# Substitutions in a minibinder against a methylated-DNA--protein-cysteine methyltransferase

The surface covered by the binder in this study is a patch of helices and adjoining loops on methylated-DNA--protein-cysteine methyltransferase from Hyphomicrobiales. The sequence used may be a single domain of this DNA repair protein. The binder is a helical minibinder of 66 residues. Every structure here is computed, and every change in binding is a prediction rather than a measurement.

Target sequence: MNGHHIFETEFGFCGAGWSDAGLTHFVLPMPHPGGATERLAKHMPASAARMPTGAINDLIAAATRYFAGNREDFSHYPVDLSGQSPFHTSLYLTMRELAYGETTTYGMLCAKVGHPTATRETGVAMGRNPMPLIIPCHRVLAAGGRIGGFSAHGGLDTKRRMLALENARSPNPISDQASFSF

Starting binder sequence: SEEEKEAIQDALFELARYQEQYKEEHGEPLEIDLEEFKEALREAGYDISNLTDEEISQIWKDVMNN

Here is the predicted structure of the unmutated complex.
């Protein structure tokens, strides 16, 4: 039975959506609960508002603590990736191996899944991530540890806040020390 | 330089990600032009001062349309 639940965190209102097999969707904090509800309804029109139980309830509690500034591990909660292509599934499962405060680059990630030249396809997978936080796309950066430049288009503010919350390290510390300026 | 070209290639991952997020939110792909792309690179701290518009445009075409 597909369910969803909206919950408040210190960063705003999140949403979780699930199937009988596990989590299917997560909505990062929004200013109002209606925004999170609308986002889940767009992707899960047949789900019902339900009280979470078991692992989903534990995940929601963990996400609430995470946005309060605590170190949390989301790698063990059940996820349902049955709706994803084999390539997106490989990327997402590999991304779940990134620990709190750890980062990687798009290039390292592509190479690790055996597709080192899949630049655009990897970016698309990050933008379509159905469960941000649980699949930690915020931990995947451009080389040199930069948090992209598309803030004028509203794209990356939440990523910056989550990385700051985690006190995340650059994936290429020597490269960060080189000729790049911020 | 090769360092500058690598930086642009890395930025294209972020652009693809952002364009897909925009499409998911608004139902339409975000169209940006070369000048908007250059501004986004500068905002992110990439140094493109040693690349011509032709060089930047060619890298963009080679990667974004493949």

Each trial makes one or more substitutions in the parent, meaning the best design so far, and is compared with it. The first parent is the starting design, which cannot be placed on the target with confidence.

## 1. Glu20Arg and Ala40Ser

With Glu20Arg in the binder's first helix and Ala40Ser in its second, the design is predicted to bind more weakly. The first substitution reverses a charge and the second adds a hydroxyl group. Neither parent nor variant has a reliable placement, so no contacts explain the difference. Both substitutions are dropped.

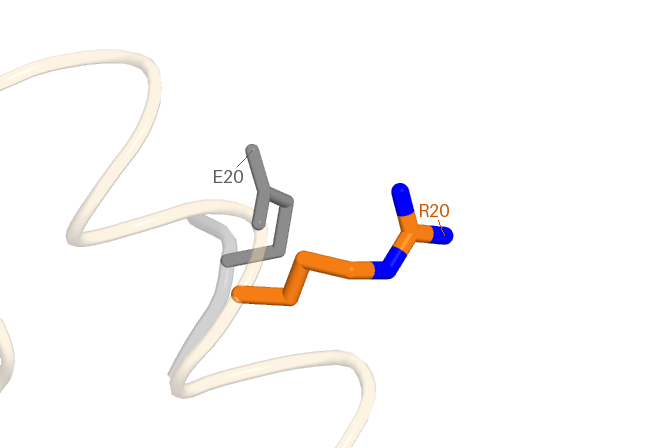
Glu20Arg, with the old binder laid onto the new pose and the old side chain in gray and the new in orange; target residues, blue in these close-ups, are too distant to be drawn. Only one of the repeated predictions is pictured each time, with dashes for its possible hydrogen bonds; the text counts only contacts that most of the models share.

## 2. Gln19Arg and Glu20Asp

Gln19Arg and Glu20Asp, neighbors in the first helix, give a variant that is also predicted to bind more weakly. They add a positive charge and shorten an acidic side chain. The position on the target remains uncertain, leaving the cause unknown, and the parent is unchanged.

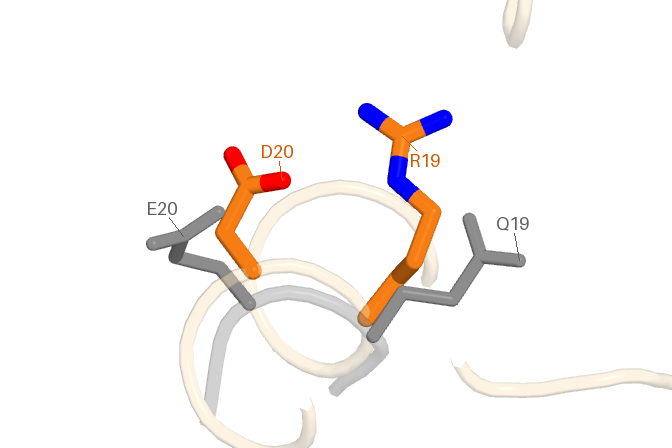
Gln19Arg and Glu20Asp, with the old binder laid onto the new pose and no target residue near enough to draw.

## 3. Asp10Gln and Glu14Lys

Combining Asp10Gln with Glu14Lys is predicted to make the binder hold more weakly. Two acids one turn apart on the first helix become an amide and a base. This shift in charge yields no dependable pose from which to read contacts, and the pair is discarded.

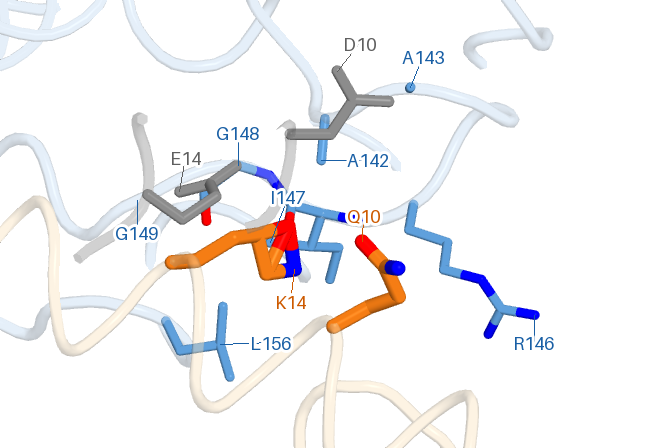
Asp10Gln and Glu14Lys, shown with target residues including Ala142, Ala143, Arg146, Gly148 and Gly149.

## 4. Ala11Arg and Ala16Gly

The variant carrying Ala11Arg and Ala16Gly is predicted to bind more weakly than the parent. Glycine generally destabilizes a helix, which could matter in the middle of the first one. With the placement still unresolved, however, neither substitution can be blamed, and neither is kept.

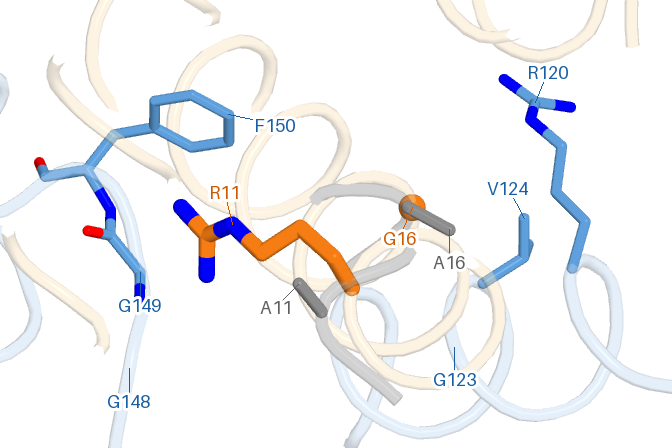
Ala11Arg and Ala16Gly, shown with target Arg120, Gly123, Val124 and Gly148 to Phe150.

## 5. Asp10Asn and Arg17Trp

With Asp10Asn and Arg17Trp, the design is predicted to bind far more tightly. A confident pose now appears, with the first helix lying against the target. Binder Asn10 hydrogen-bonds to target Tyr106 and to the backbone of Ala143, and rests against Ala142 and Ala143. Binder Trp17 contacts target Gly123, Met126, Gly127, Cys137, Leu156 and Lys159.

The two glycines have no side chains, so they plausibly leave room for a broad indole ring on the target helix, in a mostly nonpolar setting less suited to arginine. Asparagine is about the size of aspartate but can donate hydrogen bonds as well as accept them. This trial cannot divide the credit between the substitutions. Both are carried forward in the new parent.

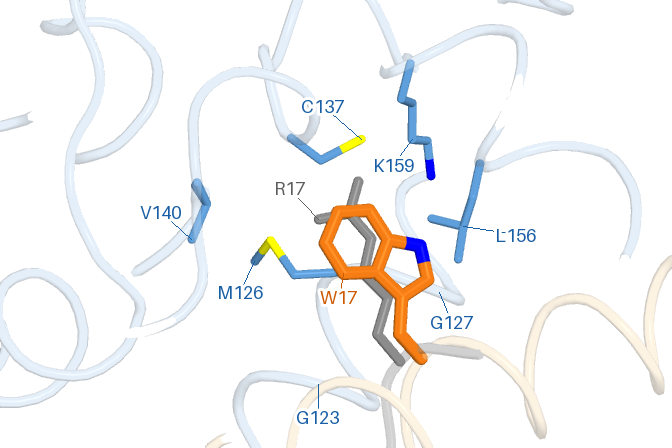
Arg17Trp, shown with target Gly123, Met126, Gly127, Cys137, Val140, Leu156 and Lys159.

## 6. Asp62Ile

Asp62Ile, in the binder's third helix, leaves predicted binding essentially unchanged. Neither side chain makes a persistent contact with the target, which probably explains why exchanging a charge for a hydrophobic group matters so little. The parent retains Asp62.

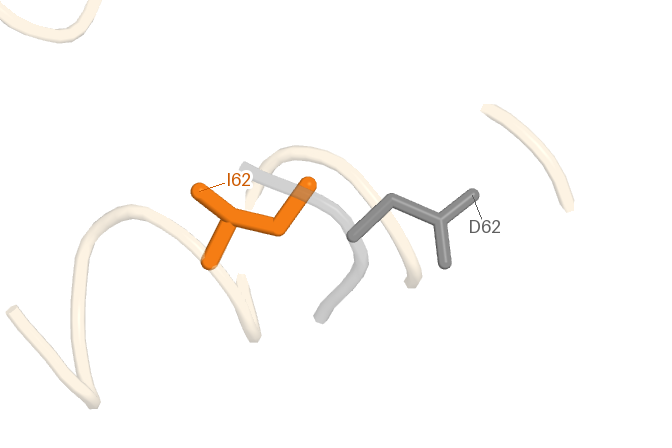
Asp62Ile, with the old binder laid onto the new pose and no target residue within drawing range.

## 7. Glu20Leu

The Glu20Leu variant is predicted to bind far more weakly. In the parent, binder Glu20 lies along target Val124, Gly127 and Arg128 and forms a salt bridge with Arg128. Leucine cannot pair with that charge, and the variant no longer has a trustworthy pose. The salt bridge therefore seems to help hold the first helix in place, and Glu20 stays.

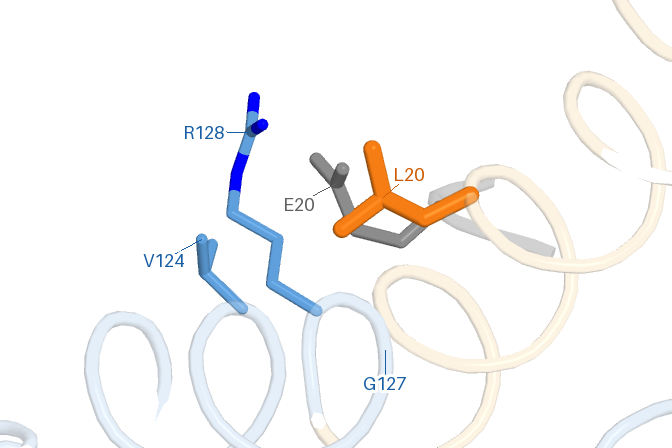
Glu20Leu, shown with target Val124, Gly127 and Arg128.

## 8. Glu6Leu, Phe13Val and Ala16Tyr

Made together in the first helix, Glu6Leu, Phe13Val and Ala16Tyr give a design predicted to bind more weakly. Binder Glu6 touches target Ala143, whereas Leu6 has no lasting partner. Binder Phe13 spans target Tyr106, Thr122, Gly123 and Met126; the smaller valine keeps Tyr106 and Thr122 and picks up Thr119, but loses Gly123 and Met126. Tyr16 meets the same target residues as Ala16, Arg120 and Gly123, despite its bulk.

Elsewhere, binder Trp17 exchanges target Lys159 for Tyr106, Phe150 and Ser151. Binder Asn10 loses a hydrogen bond to Tyr106, and binder Tyr18 leaves Phe150. Poorer filling at position 13 is a plausible cause, but the substitutions are not separated here, and all are discarded.

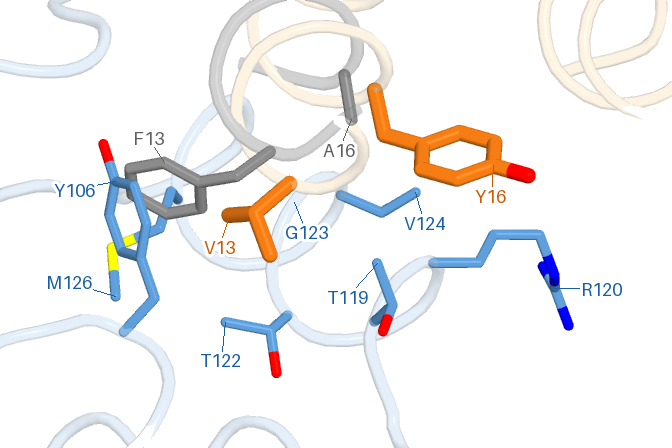
Phe13Val and Ala16Tyr, shown with target residues including Tyr106, Thr119, Arg120, Gly123 and Met126.

## 9. Trp17His

On its own, Trp17His gives a binder predicted to bind far more weakly. Histidine still touches target Gly123 and Met126 and adds a hydrogen bond to Tyr106, but it loses Gly127, Cys137, Leu156 and Lys159. The pose shifts: binder Phe13 acquires contacts with target Gly107, Cys110 and Thr119, while binder Glu6 and Asn10 lose part of their hold around Tyr106, Ala142 and Ala143.

A smaller, more polar ring apparently cannot fill the site that the indole occupies. This supports a major role for Trp17, which is retained.

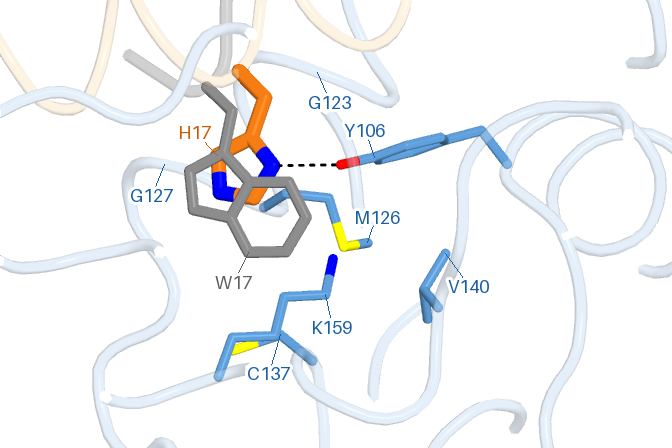
Trp17His, shown with target residues including Tyr106, Gly123, Met126, Gly127 and Cys137.

## 10. Glu24Leu

After Glu24Leu, near the end of the first helix, the design is predicted to bind more weakly. Binder Glu24 forms salt bridges with target Arg39 and Lys42, a hydrogen bond with His43 and a backbone-mediated one with Lys42. Leucine keeps only a contact with His43.

New interactions appear elsewhere, with binder Ala11 and Leu15 meeting target Phe180 and Phe182 and binder Gln21 bonding to the Gly127 backbone, but they do not compensate. This basic edge of the site seems to prefer a polar side chain, and leucine is not adopted.

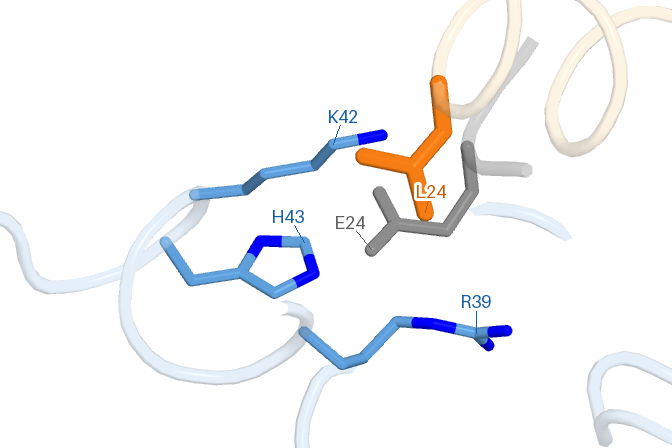
Glu24Leu, shown with target Arg39, Lys42 and His43.

## 11. Asn10Tyr

Asn10Tyr produces a variant predicted to bind more weakly. Tyrosine lies against target Tyr106 and Ala143 but makes none of the hydrogen bonds of asparagine, and it loses Ala142. Binder Glu6 also parts from Ala143, although binder Glu24, Phe37 and Val63 gain contacts with target Lys42, Phe150 and Arg120, respectively. A compact amide probably fits the local hydrogen-bond geometry better than a large ring does. Asn10 remains.

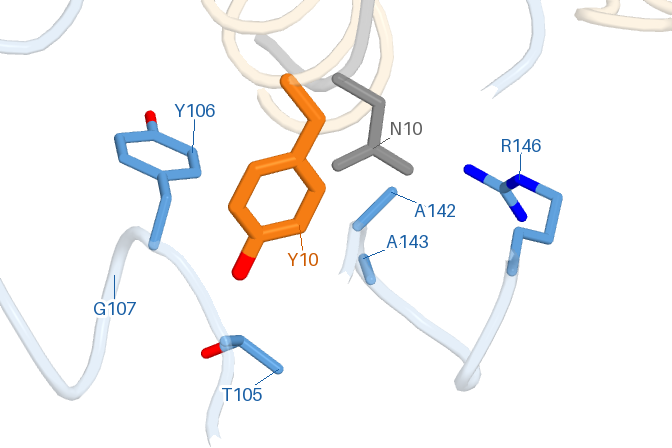
Asn10Tyr, shown with target residues including Tyr106, Ala142, Ala143 and Arg146.

## 12. Phe13Leu

With Phe13Leu alone, the binder is predicted to bind far more weakly. Leucine keeps target Tyr106 but gives up Thr122, Gly123 and Met126, contacting Ala118, Thr119 and Arg120 instead. The pose moves, and binder Asn10 loses hydrogen bonds to Tyr106 and the Ala143 backbone. Binder Glu6 leaves Ala143, while Trp17 gains Tyr106.

Both leucine and the earlier valine lose Gly123 and Met126, suggesting that this position needs the reach and flat face of an aromatic ring as well as hydrophobicity. The parent keeps Phe13.

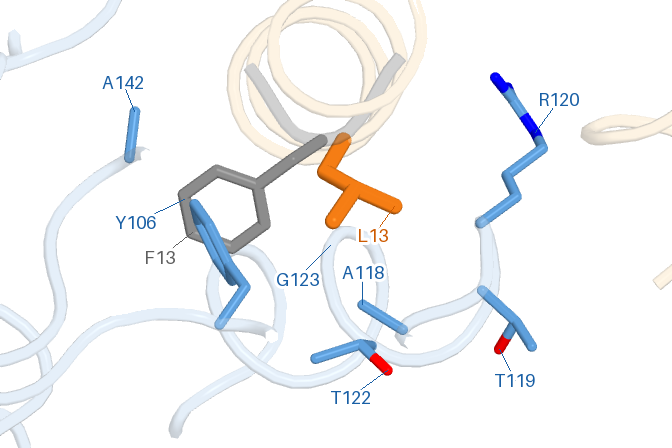
Phe13Leu, shown with target residues including Tyr106, Ala118, Thr119, Arg120, Thr122 and Gly123.

## 13. Leu12Ile, Gln21Glu and Glu25Asp

The combination of Leu12Ile, Gln21Glu and Glu25Asp is predicted to bind more tightly. Binder Leu12 only grazes target Thr119 and Arg120, whereas isoleucine settles against both. Binder Gln21 has a marginal contact with target Gly127, and its acidic replacement forms a salt bridge with Lys159. Asp25 preserves the salt bridge that Glu25 makes with target Arg39, and binder Asn10 gains packing against Tyr106.

Closer packing and the added charge pair could each contribute, but no variant isolates them. All three substitutions pass into the new parent.

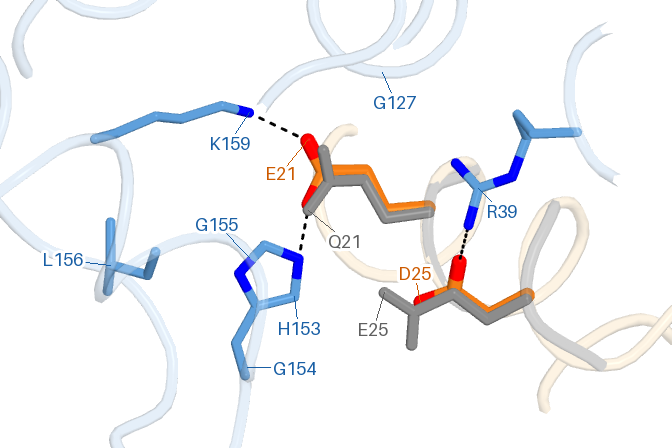
Gln21Glu and Glu25Asp, shown with target residues including Arg39, Gly127, Leu156 and Lys159.

## 14. Glu14Ile

Introducing Glu14Ile gives a design predicted to bind more tightly. Binder Glu14 lies over target Gly148 and Gly149 and hydrogen-bonds to the Gly149 backbone. Isoleucine forfeits that bond but still covers both glycines and extends to Phe150. A branched hydrophobic side chain probably suits this uncharged stretch of loop better than a carboxylate, which is costly to remove from water.

The gain comes even though binder Glu24 loses its salt bridges with target Arg39 and Lys42. Ile14 is carried forward.

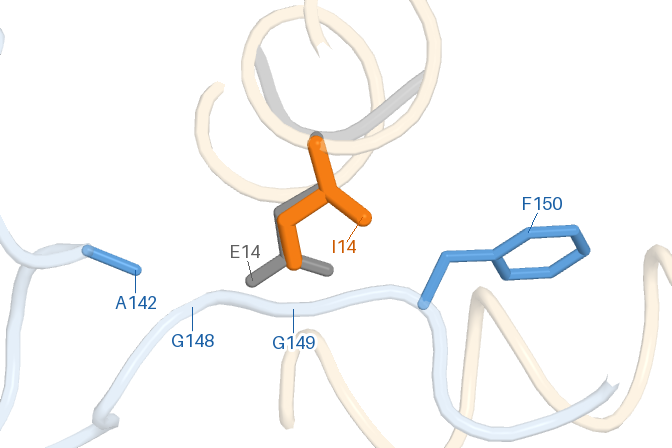
Glu14Ile, shown with target Ala142, Gly148, Gly149 and Phe150.

## 15. Glu24Gln

The Glu24Gln variant is predicted to bind more tightly than its parent. By this stage, binder Glu24 retains only the backbone-mediated hydrogen bond with target Lys42. Glutamine preserves it and adds a contact with target Arg128. With the salt bridges already gone, the charge may be dispensable, while the amide remains polar in a way that leucine does not. The substitution is kept.

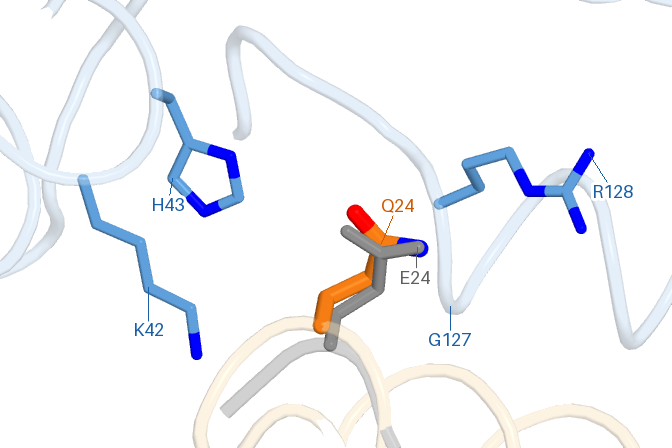
Glu24Gln, shown with target Lys42, His43, Gly127 and Arg128.

## The final design and what the target favors

The best design overall carries Asp10Asn, Leu12Ile, Glu14Ile, Arg17Trp, Gln21Glu, Glu24Gln and Glu25Asp. It has a confidently modelled interface and is predicted to bind far more tightly than the starting design.

Final binder sequence: SEEEKEAIQNAIFILAWYQEEYKQDHGEPLEIDLEEFKEALREAGYDISNLTDEEISQIWKDVMNN

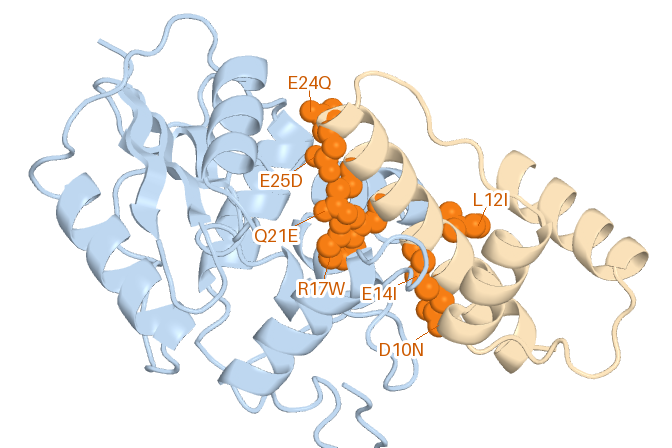
The whole final complex, with the target in pale blue, the binder in pale orange and the side chains that differ from the start as orange spheres.

The binder's first helix carries most of the interface. The predictions favor two aromatic residues at its center: Phe13 against target Tyr106, Thr122, Gly123 and Met126, and Trp17 over Gly123, Met126, Gly127 and Cys137. On either side, they favor a small amide at position 10 to hydrogen-bond with target Tyr106 and the Ala143 backbone, and glutamate at position 20 to pair with target Arg128.

Isoleucine is favored at position 14, beside target Gly148 and Phe150, and a polar residue at position 24, where glutamine does best in the final setting. Ile12, Glu21 and Asp25 are supported only as a group. In the final model, Ile12 still meets target Thr119 and Arg120 and Asp25 still pairs with Arg39, but the Glu21 salt bridge is no longer evident. Binder Tyr18 and the second helix add contacts around target Phe150, Ser151 and His153.

The predictions argue against smaller side chains at positions 13 and 17, a bulky ring at position 10, and leucine in place of the polar residues at positions 20 and 24. Added hydrophobicity helps where it meets a matching nonpolar surface, and offers no predicted benefit at a position that does not engage the target, such as 62.